Interviewer: What is the target, and where does the antibody sit on it?

Designer: It is a ribbon-helix-helix domain-containing protein. The modelled site is mostly helical, with some loop and a little strand. All structures and binding effects here are computed predictions, with no measurement behind them.

Interviewer: The target sequence is: MIQGKEPREGAQSIAIDPFVSGFDMQLARPLSRSIRLNGFATCLRLERVYWEILGDMAQLNNCSINTLLSHVDREVHLRHGGVRNFSGLVRVVCVVHSLKEAGMEVVQRHWRETPQ

The starting antibody Fv is: VH: EVQLLESGGGLVQPGGSLRLSCAASGFTFSSYIMSWVRQAPGKGLEWVSSIDDDGENTYYADSVKGRFTISRDNSKNTLYLQMNSLRAEDTAVYYCARLFATGGPSPPNQPVWGQGTTVTVSS VL: QAVLTQPASLSASPGASASLTCTLRSGISVFFWLIYWYQQKPGSPPQYLLRYRSDANKQQGSGVPSRFSGSKDASANAGILLISGLQSEDEADYYCMISKNNVSVFGGGTKLTVL

Modelled complex:
Amino acid sequence: MIQGKEPREGAQSIAIDPFVSGFDMQLARPLSRSIRLNGFATCLRLERVYWEILGDMAQLNNCSINTLLSHVDREVHLRHGGVRNFSGLVRVVCVVHSLKEAGMEVVQRHWRETPQ
Amino acid sequence: EVQLLESGGGLVQPGGSLRLSCAASGFTFSSYIMSWVRQAPGKGLEWVSSIDDDGENTYYADSVKGRFTISRDNSKNTLYLQMNSLRAEDTAVYYCARLFATGGPSPPNQPVWGQGTTVTVSS
Amino acid sequence: QAVLTQPASLSASPGASASLTCTLRSGISVFFWLIYWYQQKPGSPPQYLLRYRSDANKQQGSGVPSRFSGSKDASANAGILLISGLQSEDEADYYCMISKNNVSVFGGGTKLTVL
């Protein structure tokens, strides 16, 4: 059968299988943590994979996740006047970090467009 | 100049206690995770404990959990290790360290180690 | 089983290359880990050499000669410290380290002898 049919012709074939045997569904488990952002306690709910990426980013900056997230919060207020969905911003920050770690420009995500 | 200077080592009998101190200078101490690492005579490095930059969370090797307490005083730029119920196997040089480098756009933040302080636990 | 395993000793000639391995325990993939490397000479504290996760995520320590480099061997599940153009001052103990959730683990160390 035609697994080699390329996405350029009119027929589409989705080669990505997120449910491959051995995928760790625990990465998608939402976890809420109490976080102190610039002196204020708040509760942040993110999927486990993002907490792991935040831990990695914090280690790379030799600081705590609280300090890292306080920096993100401060920068977004200074540069953009804040955001309505801070957890959404944090997920985007994690994805951008991971793409740069893989040596990829975020532009590839750009032309994959709307679903994300 | 970045410096870490340990003190408080010495000779102590089994079951005794010591408190190690580490004076930090030349960097913003309150911004970094700090660690204790020990090295028994003729042996390799063993991580002992770490503490978050704000002091809120602490972490310990299984070999010292329940006996050692890491703490910090950010107003004095000082890291501490309270060691209780000491055993012969705790004999080592104890290093104060900032173990991790940063990779951000800020000036590089290189790991730094103190000169160490010797703890000897013997009868 | 140790989390990180390093050979106890390694010898190489001046001018040659030495490849120091840091093997992770079965069940822990080297691919995702940031591997730190430290050098220790007799009577001195350890000194940072470099860290390596990938070519896009690596850092050379300040003042560390470019003949020191990091890499990984995925088939051996190991981090690699490569020292090319060996010099007599490279004779030292070398330690790898990894960290997760601020819990750190060192390898047992490799004594490099330059003969």

Numbering runs sequentially along each chain. What does heavy G103M, in CDR-H3, do?

Designer: It comes out behind the start in the prediction. Neither design has a reliable placement on the target, so contacts cannot explain why. The start remains the running best.

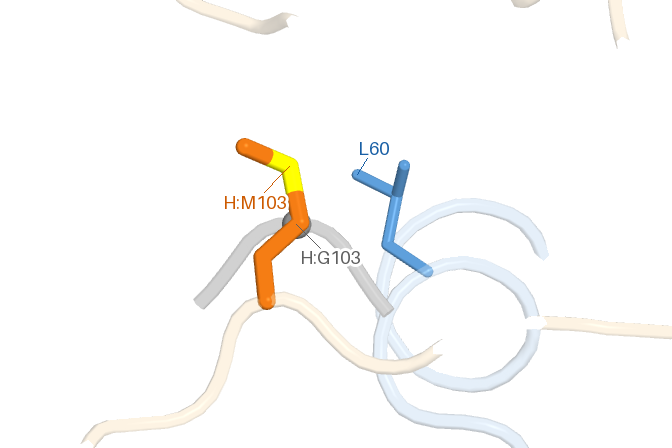
Heavy G103M is shown by target Leu60, with the old side chain gray, the new one orange and target residues blue. These views use one predicted model apiece and draw its polar contacts as dashes; some don't hold up in repeat predictions, and the text doesn't count them.

Interviewer: And heavy F100S, in the same loop?

Designer: That is a predicted loss, so heavy Phe100 stays. A large aromatic side chain becomes small and polar, but both complexes are too uncertain to say what contact changes.

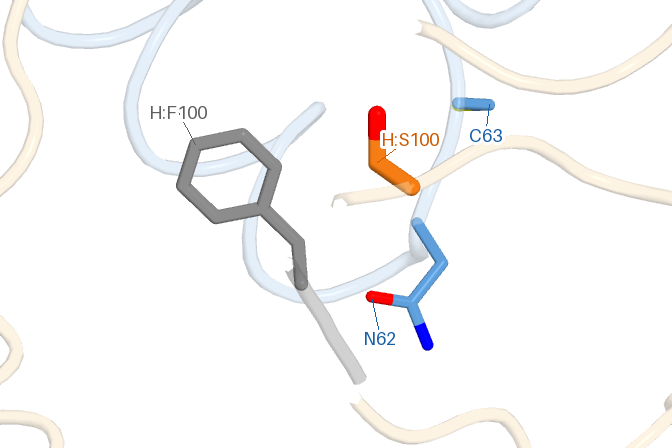
Heavy F100S is shown with target Asn62 and Cys63, the old binder laid onto the new pose.

Interviewer: What about light N57S, in CDR-L2?

Designer: It is a predicted gain and becomes the running best. With asparagine the antibody has no dependable pose, whereas light Ser57 hydrogen-bonds to target Glu101 and rests against it. The short hydroxyl side chain may fit that carboxylate better than the longer amide.

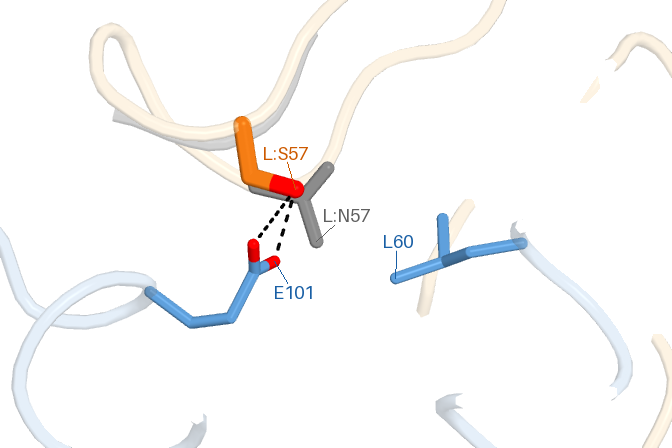
Light N57S is shown with target Leu60 and Glu101.

Interviewer: How does heavy D53I, in CDR-H2, fare?

Designer: It is predicted to weaken binding greatly and is dropped. Heavy Asp53 lies against target Cys63 and hydrogen-bonds to target Ser64, including its backbone, and Thr67. Isoleucine's side chain cannot accept those bonds, which may be why the pose becomes uncertain.

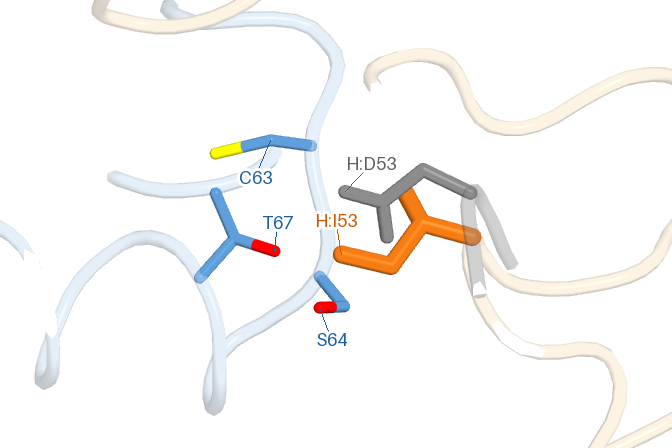
Heavy D53I is laid onto the earlier design's pose, with target Cys63, Ser64 and Thr67.

Interviewer: What happens with heavy F100R?

Designer: This design comes out ahead in the prediction and is carried forward. Like phenylalanine, arginine packs against target Gln59 and Asn62 and bonds to Asn62 through its backbone, but it adds a side-chain hydrogen bond to Asn62. A long stem with a polar tip seems to suit these amides. Elsewhere, light Arg51 gains packing against target Leu60, while hydrogen bonds from light Ser54 to the target's Glu101 backbone and from light Ser99 to target Gln59 disappear.

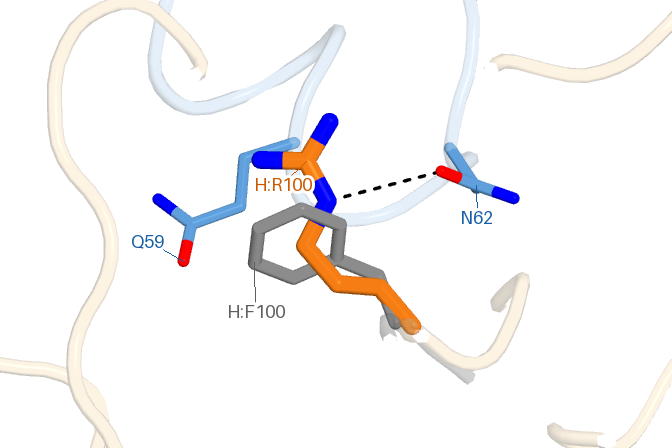
Heavy F100R is shown with target Gln59 and Asn62.

Interviewer: And light R51M, in the framework?

Designer: It is far inferior by the score, so arginine stays. Light Arg51 both touches target Leu60 and hydrogen-bonds to its backbone; with methionine, no reliable pose emerges. Methionine offers length without a side-chain donor, suggesting that the hydrogen bond matters.

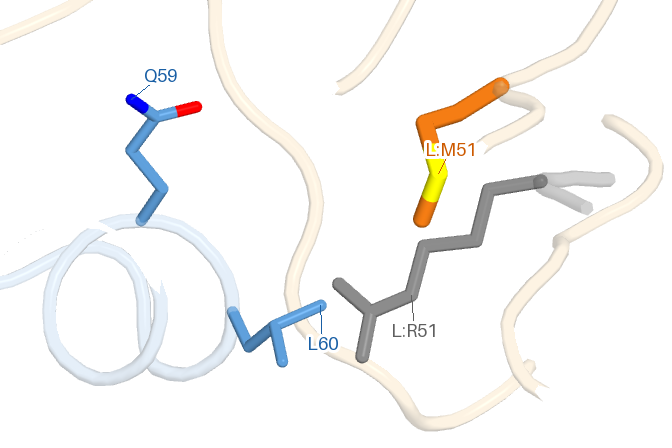
Light R51M is shown with target Gln59 and Leu60.

Interviewer: What does heavy D53Q do?

Designer: It brings a large predicted loss and is discarded. Aspartate's bonds to target Ser64 and Thr67 give way to an uncertain placement. Glutamine is polar but longer and neutral, so, taken with isoleucine, it suggests a need for aspartate's short reach, its charge, or both.

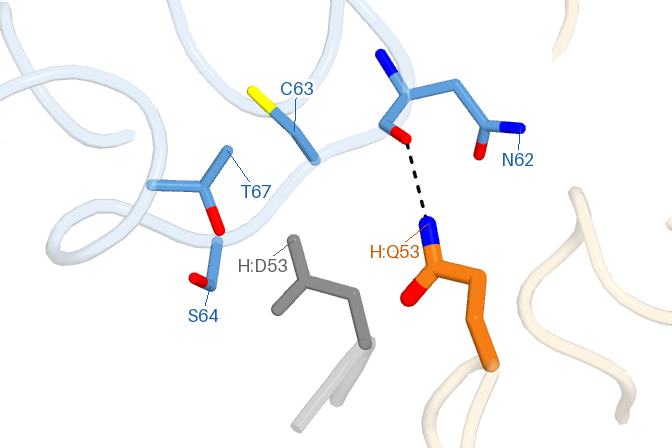
Heavy D53Q is shown with target Asn62, Cys63, Ser64 and Thr67.

Interviewer: How does heavy G103M fare on the present running best?

Designer: Here it is predicted to strengthen binding, and it is kept. Glycine offers only a backbone-to-backbone hydrogen bond with target Leu60. Methionine retains that, packs against target Leu60 and Asn61, and adds a backbone bond to Asn61. Heavy Asp53 also settles against target Ser64, while light Tyr36 loses its bond to target Gln59. Given the earlier loss, the added bulk may help only once other residues hold the antibody in place.

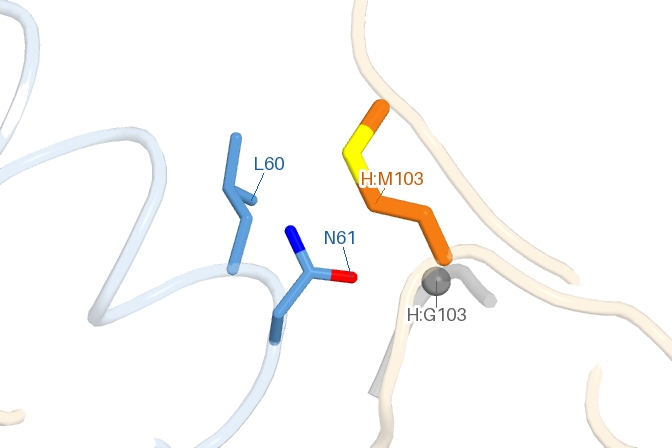
Heavy G103M is shown with target Leu60 and Asn61.

Interviewer: What about light S57G?

Designer: It comes out behind in the prediction, and serine stays. The hydrogen bond to target Glu101 dwindles to a glancing contact, which points to the hydroxyl as the useful feature. Meanwhile, heavy Asp52 picks up packing against target Ser64, and heavy Asp53 shifts its packing from there to target Cys63.

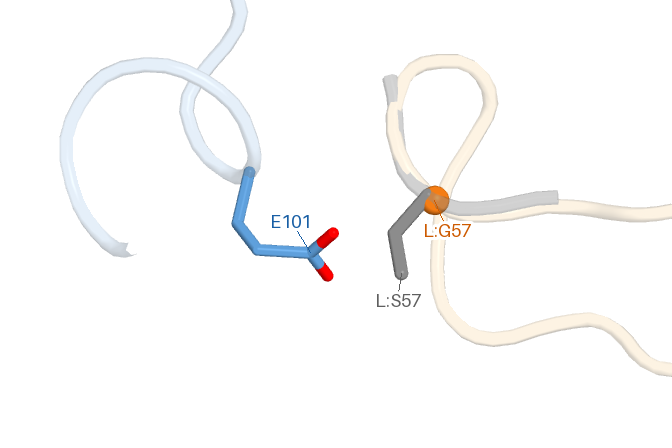
Light S57G is shown with target Glu101.

Interviewer: And heavy R100P?

Designer: The predicted loss is large, so the running best stands. Arginine lies along target Gln59 and Asn62 and hydrogen-bonds to Asn62, while the proline design cannot be placed with confidence. Proline lacks that reach and may also distort the loop.

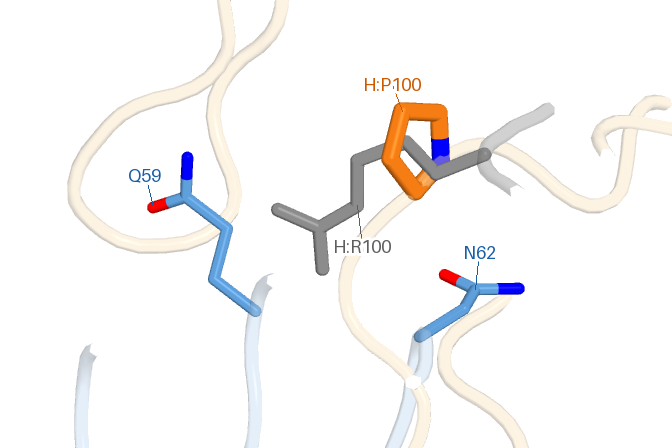
Heavy R100P is laid onto the earlier design's pose, with target Gln59 and Asn62.

Interviewer: What happens with heavy R100G?

Designer: It falls far behind in the prediction and is set aside. In place of arginine's packing and hydrogen bond, glycine only grazes target Asn62. Heavy Met103 also loses its backbone bond and packing with target Leu60. A large side chain here probably supports the neighbouring loop, consistent with the serine and proline losses.

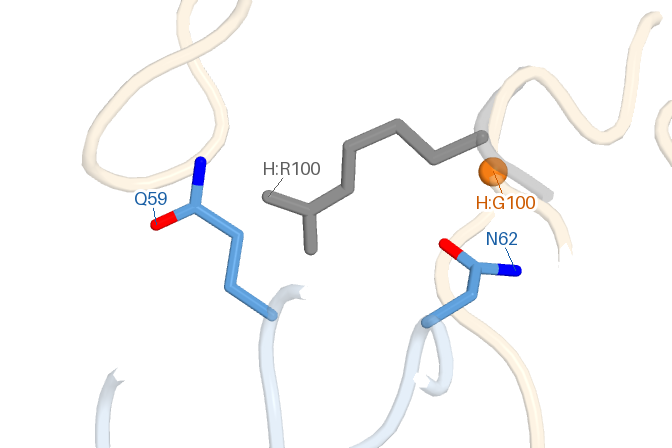
Heavy R100G is shown with target Gln59 and Asn62.

Interviewer: How does light S54R, in CDR-L2, fare?

Designer: It is inferior by the score and is not kept. Serine scarcely reaches target Glu101, whereas arginine forms a salt bridge with it. That looks favorable, so the contacts do not explain the result.

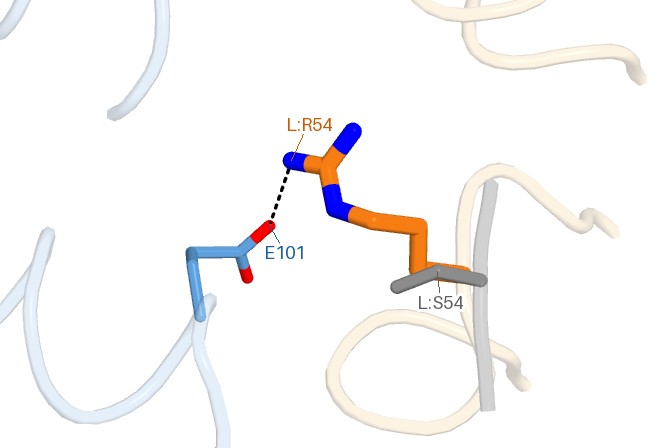
Light S54R is shown with target Glu101.

Interviewer: What about heavy Y32F in CDR-H1 together with heavy G104S in CDR-H3?

Designer: The pair is superior by the score and gives the new running best. Heavy Phe32, like the tyrosine, only brushes target Asn61 and Asn62. Heavy Ser104 lightly touches target Asn61, where glycine has no consistent contact. Such faint contacts explain little, and neither substitution can be credited alone.

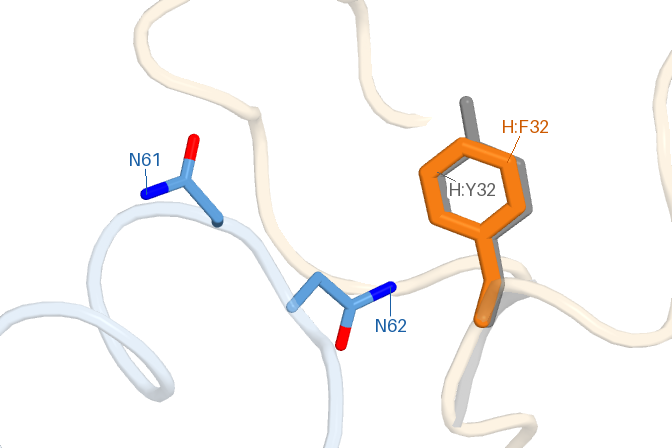
Heavy Y32F is shown with target Asn61 and Asn62.

Interviewer: And heavy A101Q, in CDR-H3?

Designer: It is predicted to weaken binding sharply, so alanine stays. Alanine skims target Gln59 through Asn62, while glutamine skims only Leu60. Light Tyr36 gains a hydrogen bond and packing with target Gln59, but heavy Met103 loses its packing against target His97. The larger side chain may push the loop out of position.

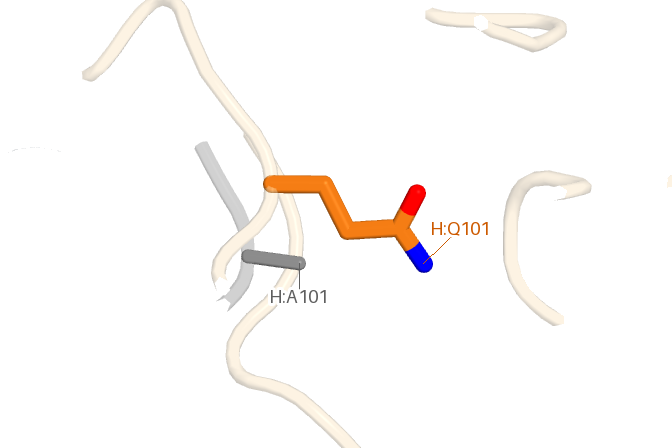
Heavy A101Q is shown, with no target residue near enough to draw.

Interviewer: Which design is best overall?

Designer: The one carrying light N57S and heavy Y32F, F100R, G103M and G104S. It comes out far ahead of the start in the prediction, with moderate confidence in its interface.

Its sequence is: VH: EVQLLESGGGLVQPGGSLRLSCAASGFTFSSFIMSWVRQAPGKGLEWVSSIDDDGENTYYADSVKGRFTISRDNSKNTLYLQMNSLRAEDTAVYYCARLRATMSPSPPNQPVWGQGTTVTVSS VL: QAVLTQPASLSASPGASASLTCTLRSGISVFFWLIYWYQQKPGSPPQYLLRYRSDASKQQGSGVPSRFSGSKDASANAGILLISGLQSEDEADYYCMISKNNVSVFGGGTKLTVL

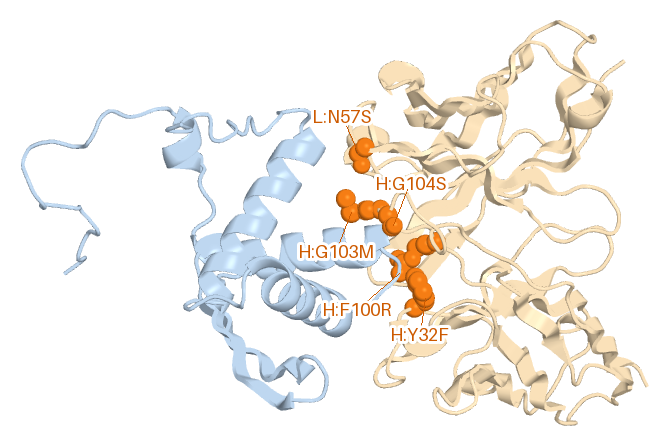
The whole final complex is shown with the target pale blue, the binder pale orange and side chains that differ from the start as orange spheres.

Interviewer: What does this target want from a binder?

Designer: The predictions favor hydrogen bonds and packing along target Gln59 to Thr67. That means a short, acidic heavy Asp53 at target Ser64 and Thr67, and long donors at heavy Arg100 and light Arg51 for target Asn62 and the Leu60 backbone, respectively. In this setting, hydrophobic heavy Met103 covers target Leu60, Asn61 and His97, while the hydroxyl of light Ser57 meets target Glu101.

Other modelled contacts come from positions that are never varied. Heavy Ile33 packs against target Asn62 and Cys63, and heavy Thr102 against target Asn61. Salt bridges join heavy Asp54 to target Arg36, and light Arg53 to target Asp56 and Glu101.

The predictions disfavor isoleucine or glutamine at heavy 53, small residues or proline at heavy 100, and glutamine in place of the small heavy Ala101. On the light chain, they disfavor methionine at 51, asparagine or glycine at 57, and arginine at 54, despite its salt bridge.